The target is the phosphocarrier protein HPr from Clostridia.

Target sequence: MQQIKVKIKFKEGLHARPAVQLIKLTKGFLSAITLEKDEKIVSAGSIMAILGACIVYGDEIIVRAEGADEEKAIQELEKYFS

Starting minibinder sequence: SREWRREFVELLQEALRENAEEISRAELERIFRELEGALGEEDDDAFKRRIAEVFERHGNSEAFRDFERFRAFLAQ

Predicted structure:
């Protein structure tokens, strides 16, 4: 299991275009990707879960990857959120 | 640039289809058509607002309860 803490720099938060882009990115991984905000954990592979998490600009979240390619996945996710 | 909008609509339609137990087939088809209609907007903000309006019009069902927080989020 690999994880990073990121600060959301998308002015619109994680919805609409950033949410679509995140799902497209996670589809390319073998690892299960989750997002945690304020002790709530949601799957990054589900548009409903991402939108319902209400992650906004400036939030700090934990991104976790668990699976065969978890190190590669975390590296790509760190780039996406930077 | 507009490609993400089609993808967003398709993801929402897929999620609704998977959670359609409380929605009639006819109503689901109307919701799908209204979501498709948002693709005609020139502006990303107008597109997002129109999507939120679809969920607002159809948000009285139990199947849409999880979407109410999403609607409020989009309206900001």

All structures and effects here come from computed predictions, not from measurements.

## Candidate 1: A15L

The binder's A15, in helix 1, rests against target M48. What happens when it grows to leucine?

Result: The predicted effect is strongly negative, and the starting design remains the incumbent. No reliable binding pose emerges, perhaps because leucine needs more room than this spot offers.

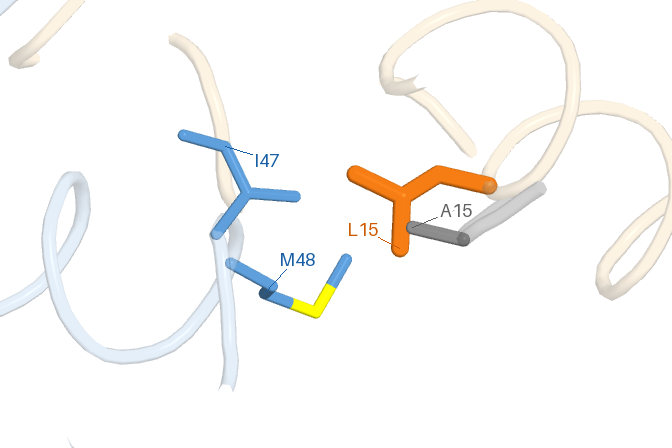
A15L beside target I47 and M48, with the old side chain gray, the new one orange and target residues blue. The close-ups each come from a single predicted structure, whose polar contacts are dashed; the text counts only contacts that most of the models share.

## Candidate 2: F70Y

In binder helix 4, F70 lies against target L51. What does adding a hydroxyl do?

Result: F70Y has a positive predicted effect and is kept. The tyrosine retains L51 while packing against and hydrogen bonding to target H15, which may explain the gain. Binder D66 picks up target M48, while binder A15, F73 and L74 lose target M48, C54 and H15, respectively.

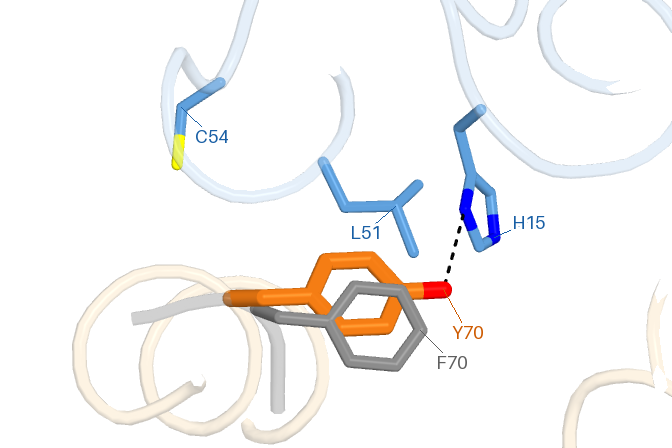
F70Y with target H15, L51 and C54.

## Candidate 3: F8Y+D66S

Binder F8, in helix 1, contacts target A16, V20, I47 and L51, and loop residue D66 meets target M48. How do tyrosine and serine compare?

Result: The predicted effect is positive, so both swaps carry forward. Y8 keeps all but L51, which binder F67 now reaches, and S66 stays on M48. Binder Y70 loses its hydrogen bond, suggesting that bond is dispensable. The contacts do not explain the gain or assign it to either swap.

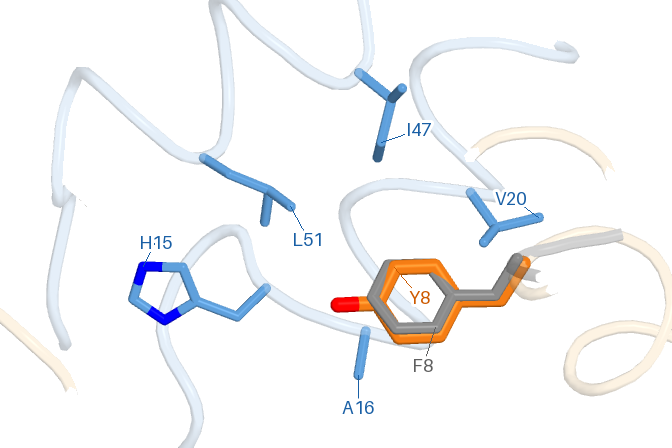
F8Y with target H15, A16, V20, I47 and L51.

## Candidate 4: W4E

W4, in binder helix 1, covers target A16, R17 and V20. How does an acid fare next to that arginine?

Result: The predicted effect is sharply negative, and the binder cannot be placed with confidence. Glutamate probably cannot replace the broad nonpolar face of tryptophan.

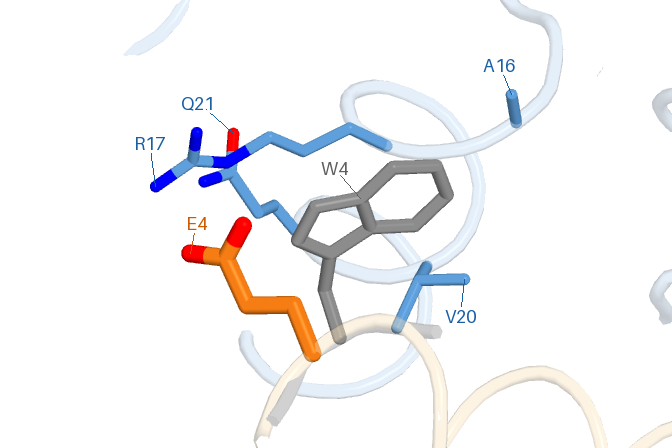
W4E laid onto the incumbent's pose, with target A16, R17, V20 and Q21.

## Candidate 5: W4V+R69E

Binder W4 spans target A16, R17 and V20. In helix 4, binder R69 touches target G52 and hydrogen bonds to its backbone, but sits near the like-charged target K40. What comes of pairing a smaller hydrophobe with a charge reversal?

Result: Together they have a large negative predicted effect. The binder adopts a different pose, with neither new residue in steady contact. Losing the ring, the hydrogen bond or both could be responsible.

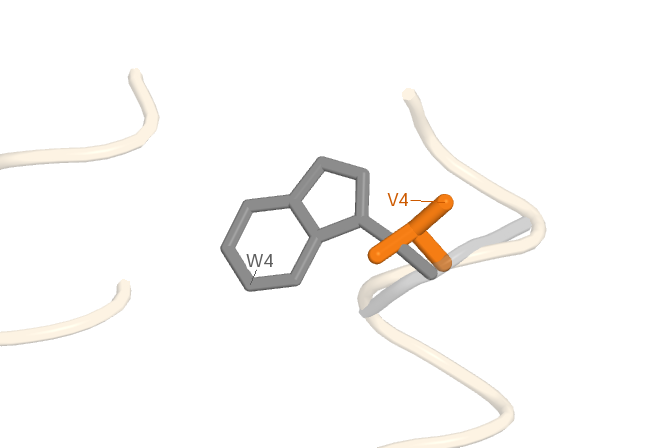
W4V, with the old binder laid onto the new pose.

## Candidate 6: D44S

D44, in binder helix 3, only grazes target R17. What if it becomes a neutral serine?

Result: The incumbent stays, as the predicted effect is negative. S44 makes no lasting target contact. Aspartate may attract R17 even without close packing.

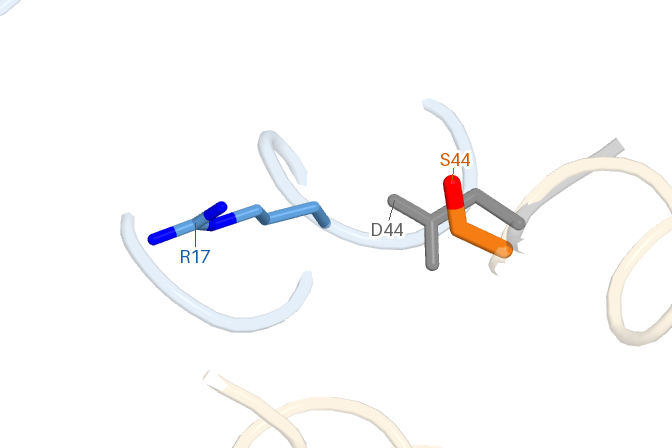
D44S with target R17.

## Candidate 7: K48H+S66D

In helix 3, binder K48 forms a salt bridge with target E12 and leans on target A16. The binder's loop residue S66 touches target M48. What follows from histidine at 48 and a return to aspartate at 66?

Result: The pair's predicted effect is negative. D66 keeps M48, but H48 lacks the salt bridge and only brushes A16. The shorter, mostly neutral histidine is a plausible cause, though the swaps are not separated.

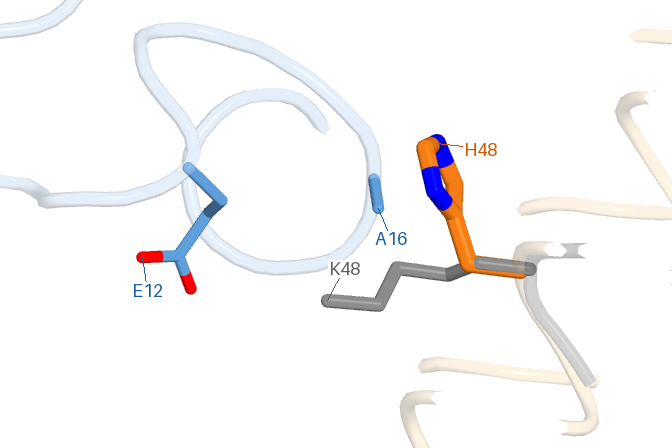
K48H with target E12 and A16.

## Candidate 8: A15S+F67L

Binder A15 now just skims target I47, while F67, in the binder's loop, lies on target M48 and L51. How do serine and leucine do here?

Result: A positive predicted effect makes this the incumbent. S15 contacts M48, and L67 holds both M48 and L51. In helix 1, Y8, L11 and L12 gain target L51, V20 and I47, respectively. The two swaps together may let that helix settle more snugly.

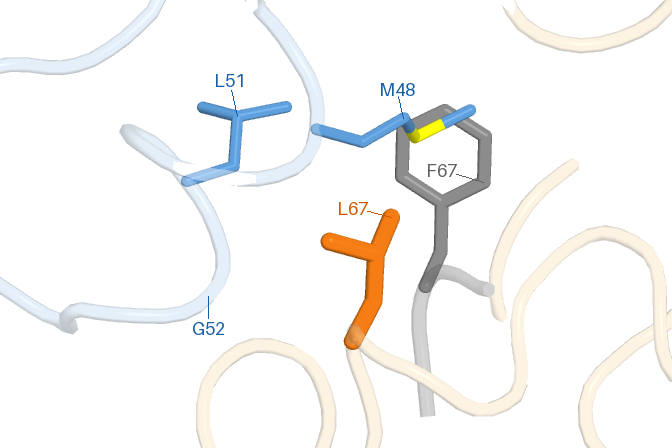
F67L with target M48, L51 and G52.

## Candidate 9: K48F

Binder K48 still pairs with target E12 and touches target A16. What does trading its charge for an aromatic ring bring?

Result: The predicted effect is strongly negative. F48 keeps A16 but cannot form the salt bridge, and binder W4, Y8 and F55 each lose some packing. A new bridge from binder E14 to target K27 does not compensate. As with histidine, the likely problem is the loss of lysine's pairing with E12.

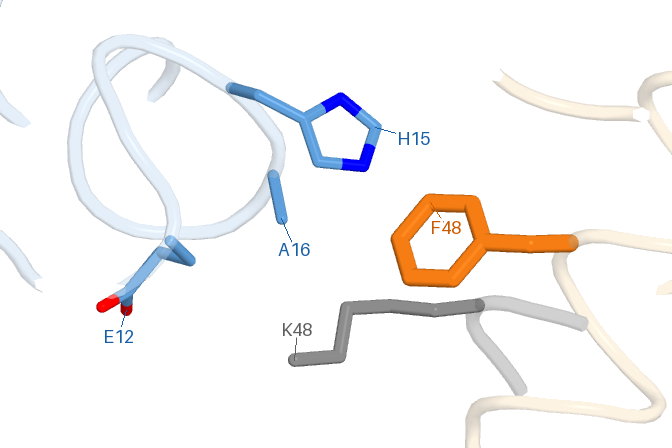
K48F with target E12, H15 and A16.

## Candidate 10: Y8W+L11D

In binder helix 1, Y8 contacts target A16, V20, I47 and L51, and L11 contacts target V20, I23 and I47. How does this surface receive a larger ring and an acid?

Result: The predicted effect is heavily negative, with no dependable pose. Burying aspartate among nonpolar side chains is probably costly, and tryptophan may also crowd the site.

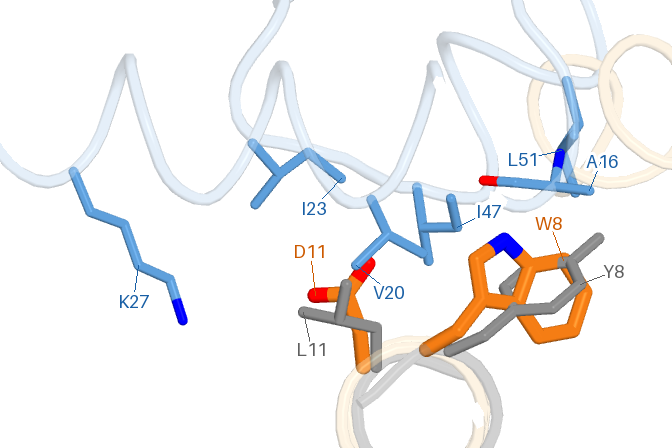
Y8W+L11D laid onto the incumbent's pose, with target A16, V20, I23, K27, I47 and L51.

## Candidate 11: F73Y

F73, in binder helix 4, sits against target H15 and V56. Does tyrosine change anything?

Result: Its predicted effect is positive, and F73Y joins the incumbent. Y73 keeps both contacts and adds target C54, which binder Y70 gives up. The slightly longer side chain may fit these target loops better.

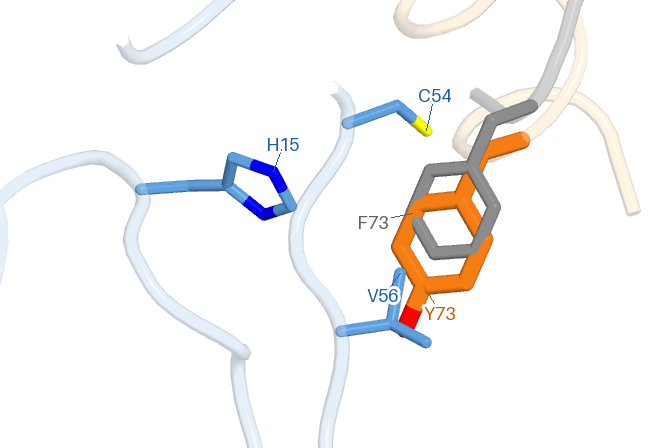
F73Y with target H15, C54 and V56.

## Candidate 12: D44A+L67G

Binder D44 lightly touches target R17, and binder L67 rests on target M48 and L51. What happens when both are trimmed?

Result: A large negative effect is predicted. Neither new residue holds a target contact, and Y73 loses target C54, although binder F55 gains M48. Removing this acid was unfavorable before, and glycine probably adds to the cost by removing packing and loosening the loop.

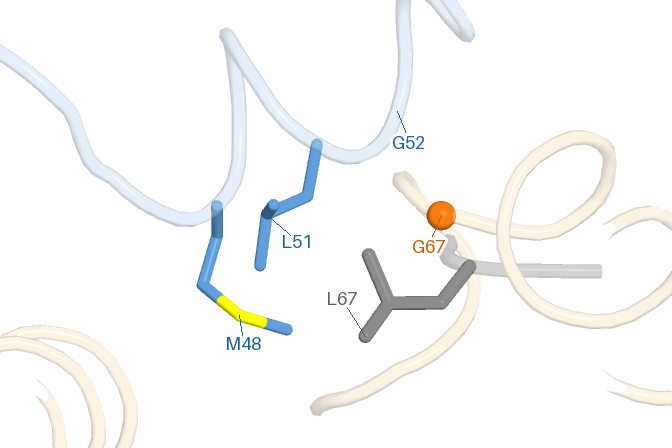
L67G with target M48, L51 and G52.

## Candidate 13: F64N

Another binder loop residue, F64, packs against target M48. How does a small polar amide serve there?

Result: The predicted effect is strongly negative. N64 has no stable contact and the pose shifts, with Y8 losing target L51 and binder L12 losing target I47 and M48. The ring seems to help hold the binder in position.

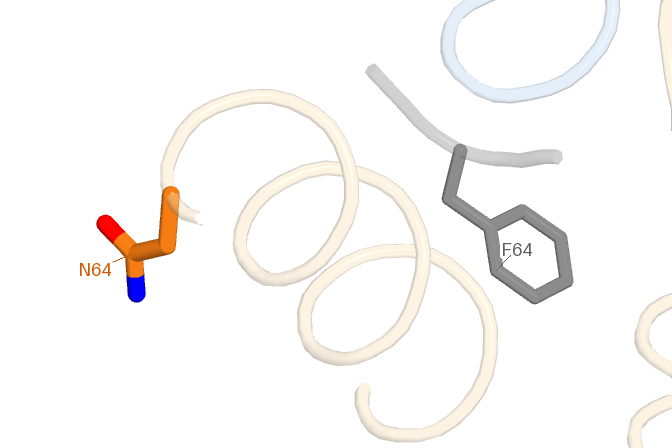
F64N, with the old binder laid onto the new pose.

## Candidate 14: L11E+Y73Q

Binder L11 meets target V20, I23 and I47, while binder Y73 meets target H15, C54 and V56. What do two flexible polar side chains offer?

Result: Their predicted effect is markedly negative. E11 keeps I23 and I47 and forms a salt bridge with target K27, but loses V20. Q73 only grazes the tyrosine's partners. Lost packing at either site or both probably outweighs the new charge pair.

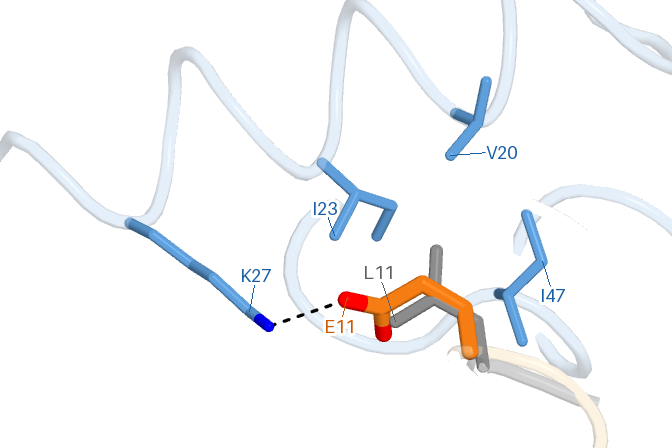
L11E with target V20, I23, K27 and I47.

## Candidate 15: W4E

Binder W4 still covers target A16, R17 and V20. How does glutamate fare now that the incumbent includes S15, L67 and Y73?

Result: Again the predicted effect is large and negative. This time E4 packs against R17 and forms a salt bridge with it, but A16 and V20 are no longer within its reach. Binder K48 also loses target E12 and A16. Broad coverage appears to matter more here than matching charge.

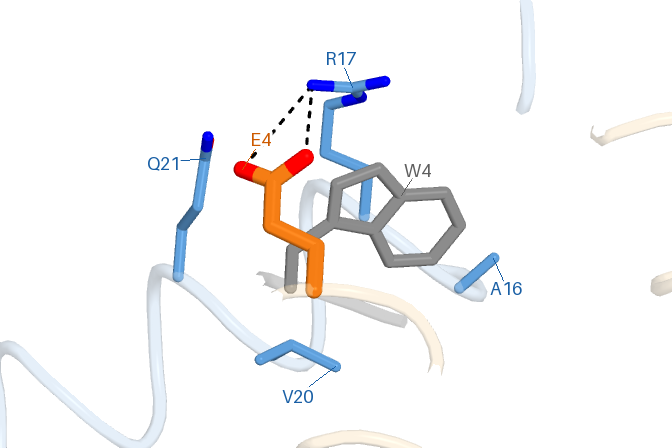
W4E with target A16, R17, V20 and Q21.

## Candidate 16: F64L

Binder F64 lies on target M48. What if its replacement is smaller but still hydrophobic?

Result: Leucine, too, has a strongly negative predicted effect. L64 makes no steady contact, binder K48 loses its bridge to target E12, and Y73 loses target C54. Taken with F64N, this suggests that the ring's reach and shape matter beyond hydrophobicity alone.

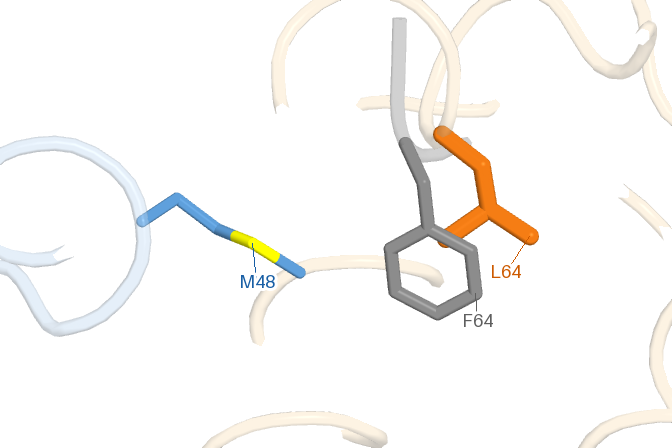
F64L with target M48.

## Candidate 17: Y8F+L67F

Binder Y8 touches target A16, V20, I47 and L51, and binder L67 touches target M48 and L51. What does restoring both original phenylalanines do?

Result: The predicted effect is steeply negative, although both positions keep their partners. Elsewhere, binder F55, F64 and R69 lose target L51, M48 and C54, respectively, while binder E7 gains target V20. A bulkier residue 67 might displace its neighbors, but the missing hydroxyl at 8 could also contribute.

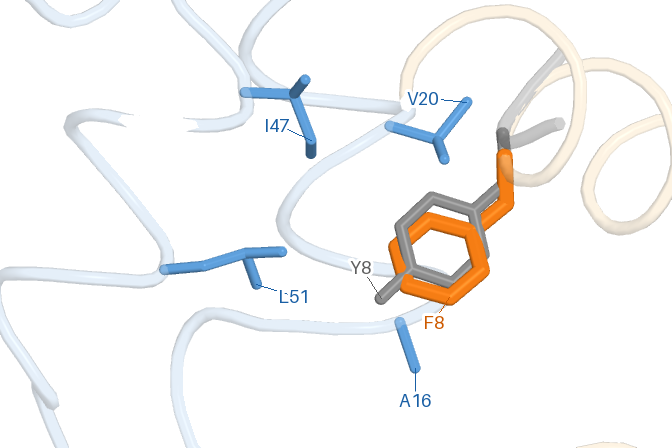
Y8F with target A16, V20, I47 and L51.

## What the target wants

The best design is candidate 11, carrying F8Y+A15S+D66S+F67L+F70Y+F73Y. Relative to the start, the combined predicted effect is strongly positive, and the interface is modelled with confidence.

Final sequence: SREWRREYVELLQESLRENAEEISRAELERIFRELEGALGEEDDDAFKRRIAEVFERHGNSEAFRSLERYRAYLAQ

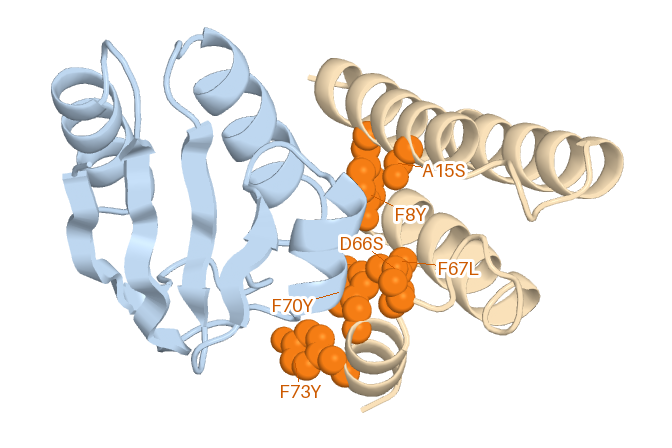
The final complex, with the target pale blue, the binder pale orange and side chains that differ from the start as orange spheres.

The predictions favor a binder that covers the target's nonpolar face of A16, V20, I23, I47, M48 and L51. Binder helix 1 does this with tryptophan at 4, tyrosine at 8, leucine at 11 and a small residue at 15. The binder's loop does best with phenylalanine at 64, serine at 66 and leucine at 67, although the preferences at 8, 11, 66 and 67 rest on paired swaps. In helix 4, tyrosines at 70 and 73 are each favored over phenylalanine beside target H15.

Charge is favored at binder K48, opposite target E12, and at binder D44, near target R17. The predictions disfavor removing those charges, putting bulk at 15, or shrinking the rings at 4 and 64. They also disfavor trading nonpolar packing for an acid, even when that acid finds a salt bridge.